The target was a peptidyl-prolyl cis-trans isomerase from an unclassified Roseivirga, a type of enzyme that speeds rotation about the peptide bond preceding proline. Its binding site combined aromatic and aliphatic residues on strands and a helix with several surrounding loops.

Target sequence: MKKLIFLAVIALVCSCNNSDEEPYDPVAQLQIDLGLIDAHLSDNGQTVQIHPSGIRYSVNNTGNGDFPINGDSVTTQYDIYTLSGRLIDTTNEDLARANGIYSASRSYGPFKYLLGTGTVIEGYEIGTSLLNVGAEGTFYVPSTLAYRNTPAFGLERNEILRIRIDVLEIF

Starting binder, a 117-residue nanobody: QVQLVESGGGLVQAGGSLRLSCAASGIINQIKYMAWYRQDPGKQRALVARIDSDGGIKYDDSVKGRFTISRDNAKNTVHLQMNSLKPEDTAVYYCNARLWLRRDDYWGQGTQVTVSS

Predicted complex (target, then binder):
Amino acid sequence: MKKLIFLAVIALVCSCNNSDEEPYDPVAQLQIDLGLIDAHLSDNGQTVQIHPSGIRYSVNNTGNGDFPINGDSVTTQYDIYTLSGRLIDTTNEDLARANGIYSASRSYGPFKYLLGTGTVIEGYEIGTSLLNVGAEGTFYVPSTLAYRNTPAFGLERNEILRIRIDVLEIF
Amino acid sequence: QVQLVESGGGLVQAGGSLRLSCAASGIINQIKYMAWYRQDPGKQRALVARIDSDGGIKYDDSVKGRFTISRDNAKNTVHLQMNSLKPEDTAVYYCNARLWLRRDDYWGQGTQVTVSS
């Protein structure tokens, strides 16, 4: 009996060392991300709408045109920040220069894509669909709707994004 | 969409050199970086070298000093100069591009590099 209890204690100690590389769990990660987004919004006194995907957002300006639907080619502008406020990417050359991320080989200007094909991050597609032509919005995008647990250049794993989007045109 | 076409692979003796090329076409003005990966049988692809659009470069430690990544912006082509090749450099080499805002990377079909002893 004493030897069996001693072996059980050793096994429990070994189990404590198993936390190093947990499998990716996007359901759990989404809840973590939403908690962090909500804490950020509360700390800054911000009021937002909640999309069923979990995205928190506000429409800064309403437009006067149609809303994009799947299959539309949409022309947009964007600024992408981490939740902490570091600018990662922008379509605006002046903003990129002001934030020390200007690249001479980057083409700055409107970003055009086909909505609903899954070629861009899902949070961007959802955000675009919530804006009519001429509208601007700010979207707090959980990492599960962005780059997930894959490091992107300049981003850590499970990075939450704050994305500003303008919709300029639908084709 | 971006298309990536690799060339320059083949058979070479140990100590020799090869130059891989990857030509990009399509929505190339949105490329954040291009890279070379290698894949060994039964393993995941591993980064060999990366060059970003502002000229930043990263190498795997095993190739530093032997391989050089470069980009010809006029031709939208990335090169990997592979010098002092060893038998352990034998693999399928893939060109990779990551675009701004895109969910997934773009990949070429791969090119075989075989280094004989």

Residues are numbered sequentially along each chain, without antibody conventions, and CDR1 to CDR3 are the nanobody's binding loops. All structures, and all verdicts on whether binding rose, fell or held, were computed rather than measured. Each candidate was built on and compared with the best design so far, called the template.

The first candidate, I28K+Y33Q in CDR1, had a predicted affinity above that of the starting nanobody, which could not be placed reliably on the target. Now a pose emerged, with the backbone of K28 hydrogen-bonded to target R106, although Q33 made no steady contact. This comparison could not divide the credit, and both substitutions entered the template.

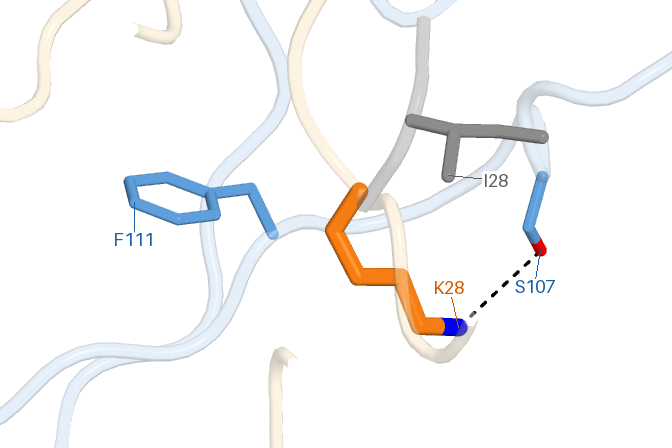
I28K near target S107 and F111, with the old binder laid onto the new pose, the old side chain gray, the new one orange and target residues blue. In every panel, a dashed line is a polar contact in that particular model; the discussion ignores those that don't recur across predictions.

The computed effect of L101N, in CDR3, was strongly negative. The leucine had nestled against target Y78, I80, F111, I121 and Y124, while its backbone hydrogen-bonded to Y147 and the backbone of I121. Asparagine left no dependable pose, probably because a polar amide suited this greasy pocket poorly.

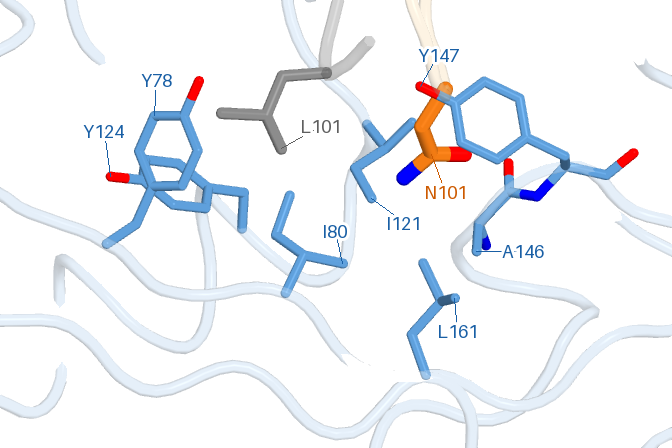
L101N laid onto the template's pose, among target Y78, I80, I121, Y124 and Y147.

Q30D+D52W badly hurt predicted binding. In CDR1, Q30 had rested on target D89 and R106 and made hydrogen bonds to D89 and the I101 backbone, while D52 in CDR2 lay against target F153. The variant had no clear placement. Aspartate may have been repelled by D89, or tryptophan may have been too bulky, but neither was tested alone.

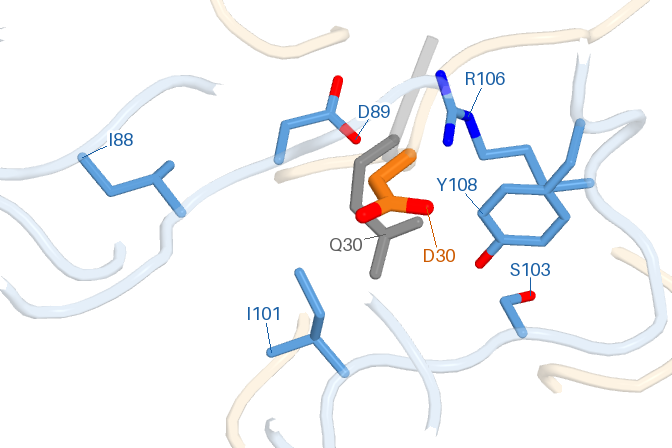
Q30D laid onto the template's pose, near target D89, I101 and R106.

With L101M, modelled affinity sank below the template's. Methionine kept the position hydrophobic, yet leucine's contacts around target F111 and I121 gave way to an uncertain pose. The pocket apparently cared about shape too, preferring a compact branched side chain to a longer, flexible one.

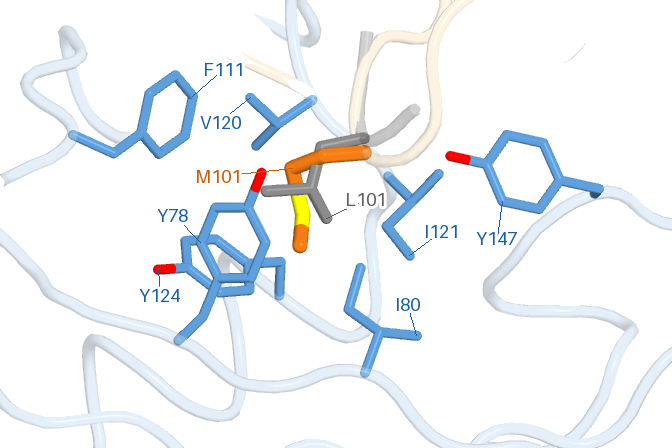
L101M among target Y78, I80, F111, I121 and Y124.

K32R, in CDR1, had a positive effect on predicted binding. Lysine had touched target A152, whereas arginine lay against Y147, and the nanobody's framework residue N76 gained a hydrogen bond to target S103. Arginine's flat guanidinium group often sits well on aromatic rings, which may explain the gain. R32 joined the template.

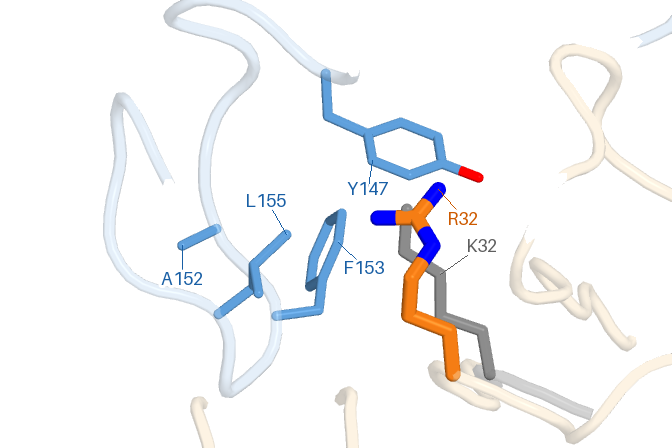
K32R beside target Y147, A152, F153 and L155.

The R50F+L101Q change was predicted to hurt binding severely. R50, in CDR2, had hydrogen-bonded to the backbone of target A152 and leaned on F153, while L101 filled its pocket, now touching target V120 too. No convincing pose remained. The earlier asparagine result made polar Q101 a natural suspect, though F50 could have contributed.

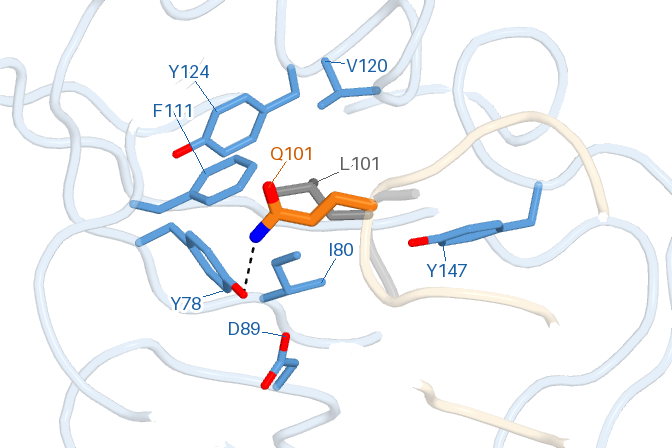
L101Q among target Y78, I80, F111, V120 and Y124.

The I27Y variant's expected affinity stayed about level with the template's. Tyrosine preserved this CDR1 position's contact with target R106 and its backbone pairing with S107, adding a hydrogen bond to S103 and packing against S105. The extra contacts brought no clear benefit, so I27 stayed.

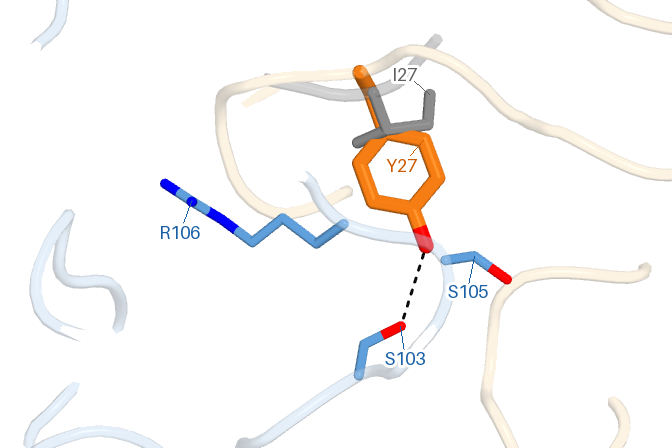
I27Y beside target S103, S105 and R106.

The modelled effect of K28I, which restored the starting residue, was sharply negative. K28's backbone hydrogen bond to target R106 went, along with any reliable pose, even though Q33 and R32 remained. Position 28 therefore mattered in its own right. Isoleucine branches right next to the backbone and may have disfavored the loop shape needed for that bond.

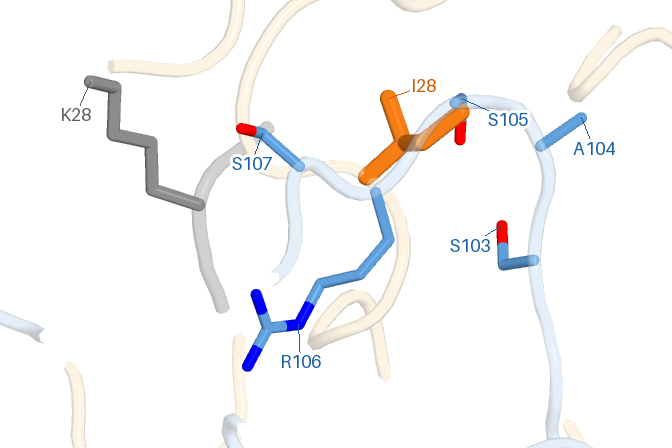
K28I laid onto the template's pose, alongside target residues S103 to S107.

L99K, in CDR3, did great harm to computed binding. Leucine had only grazed target Y147, yet with lysine the nanobody could not be placed with confidence. So light a contact did not explain the loss. Perhaps leucine supported the loop's own shape, or a charge was unwelcome there.

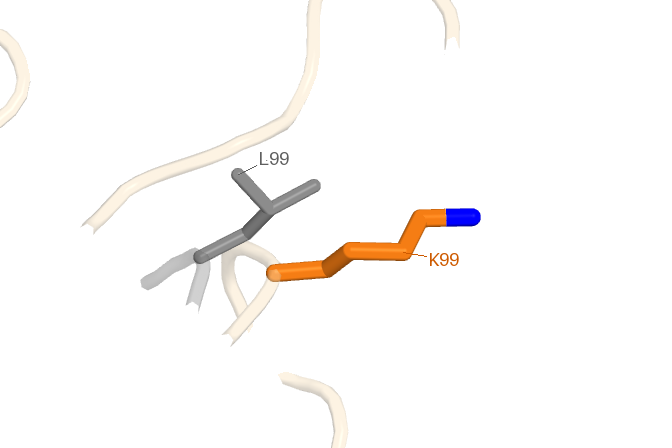
L99K, with no target residue close enough to be drawn.

Predicted affinity for R102D fell far below the template's. This CDR3 arginine had lain against target F111, with its backbone hydrogen-bonded to Y147, and the variant found no settled pose. Aspartate reversed the charge and was probably too short to cover the ring, and either difference could have mattered.

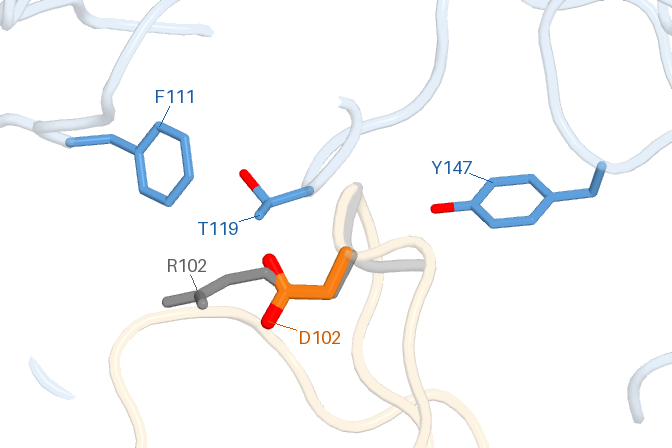
R102D near target F111, T119 and Y147.

L101F had a large negative effect on modelled binding. Leucine's packing and its backbone bonds to target I121 and Y147 were replaced by no trustworthy arrangement. Although aromatic residues lined the pocket, another rigid ring was presumably too big or the wrong shape for it.

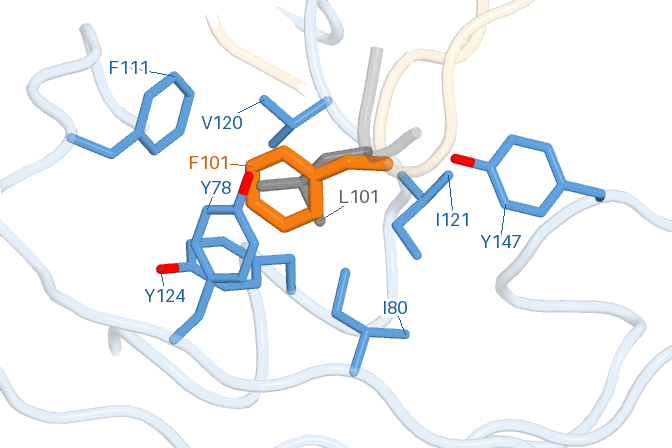
L101F among target Y78, F111, I121, Y124 and Y147.

The N29Y substitution in CDR1 greatly weakened predicted binding. Asparagine had hydrogen-bonded to target Y78, part of the pocket holding the nanobody's L101. With tyrosine the pose became uncertain, suggesting that a small polar group fitted at this rim where a large ring could not.

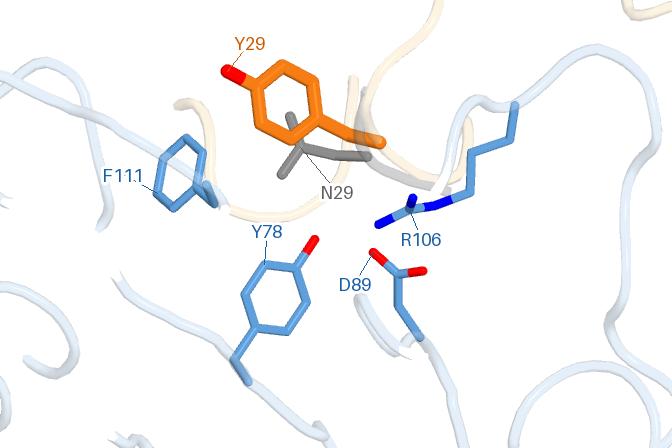
N29Y near target Y78, D89, R106 and F111.

For R103N, in CDR3, computed affinity roughly matched the template's. Asparagine kept the backbone pairing with target T119 and the packing against T119 and V120. It gave up contact with I121 but hydrogen-bonded to the backbones of G118 and V120. The trade seemed even, and R103 was retained.

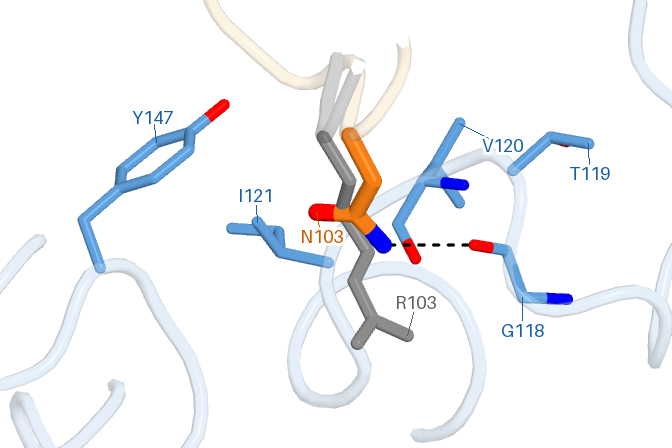
R103N beside target G118, T119, V120 and I121.

The predicted effect of K28Y was neutral. Tyrosine maintained the backbone hydrogen bond to target R106 and added contact with S107, while the nanobody's N76 lost its bond to target S103. A positive charge thus seemed unnecessary at position 28, and tyrosine, like lysine, lacked isoleucine's early branch. The template kept K28.

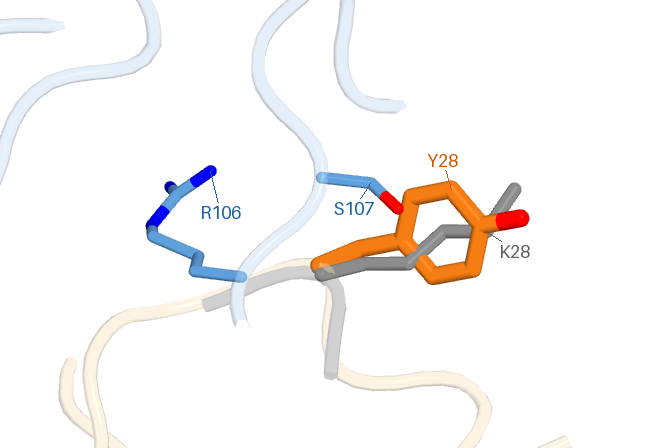
K28Y beside target R106 and S107.

The R103H change hurt modelled binding. Histidine held the backbone pairing with target T119, still touched V120 and I121, and added a hydrogen bond to the V120 backbone. Unlike arginine and asparagine, however, it did not pack against T119, which may have been the more valuable contact.

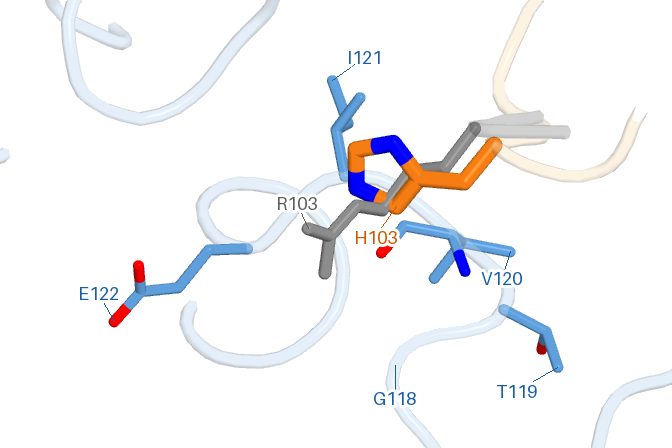
R103H alongside target residues G118 to E122.

With R50G, predicted affinity rose far above the template's. Removing the side chain cost the hydrogen bond to target A152 and left position 50 only brushing F153, but the nanobody's A35 now met that ring. Arginine had plausibly been in the way, and glycine let F153 settle closer to the nanobody's body. The substitution was kept.

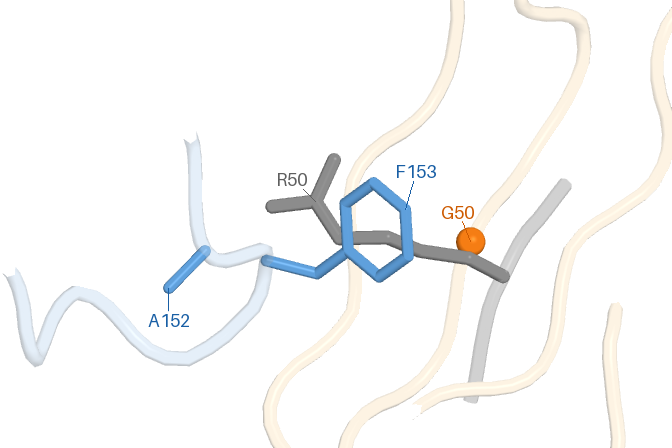
R50G beside target A152 and F153.

That candidate was the best overall. It carried I28K+K32R+Y33Q+R50G and had a confidently modelled interface, with predicted binding far better than at the start.

Final sequence: QVQLVESGGGLVQAGGSLRLSCAASGIKNQIRQMAWYRQDPGKQRALVAGIDSDGGIKYDDSVKGRFTISRDNAKNTVHLQMNSLKPEDTAVYYCNARLWLRRDDYWGQGTQVTVSS

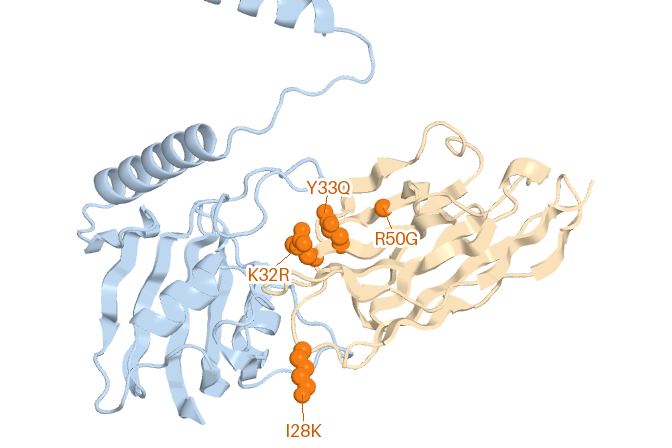
The whole final complex, with the target pale blue, the binder pale orange and side chains that differ from the start as orange spheres.

Above all, the predictions favored leucine at binder position 101, seated among target Y78, F111, V120, I121 and Y124 and secured by backbone hydrogen bonds. Polar, flexible and aromatic replacements all fared worse. Next to it, W100, never varied, lay against target I88, Y147 and L161. The rest of CDR3 did better with leucine than lysine at 99, with arginine than aspartate at 102, and with arginine or asparagine than histidine at 103.

In CDR1, they favored backbone bonds to target R106 and S107, allowing isoleucine or tyrosine at 27 and lysine or tyrosine, but not isoleucine, at 28. Position 29 preferred a small amide to a bulky ring beside target Y78, and position 32 preferred arginine against target Y147. Q30 and D52 were safest left alone, though they were only changed together.

Finally, the predictions favored glycine at 50, apparently to make room for target F153 among the binder's Q33, A35, L47 and K58. A long side chain there looked worth avoiding, even one that supplied a hydrogen bond.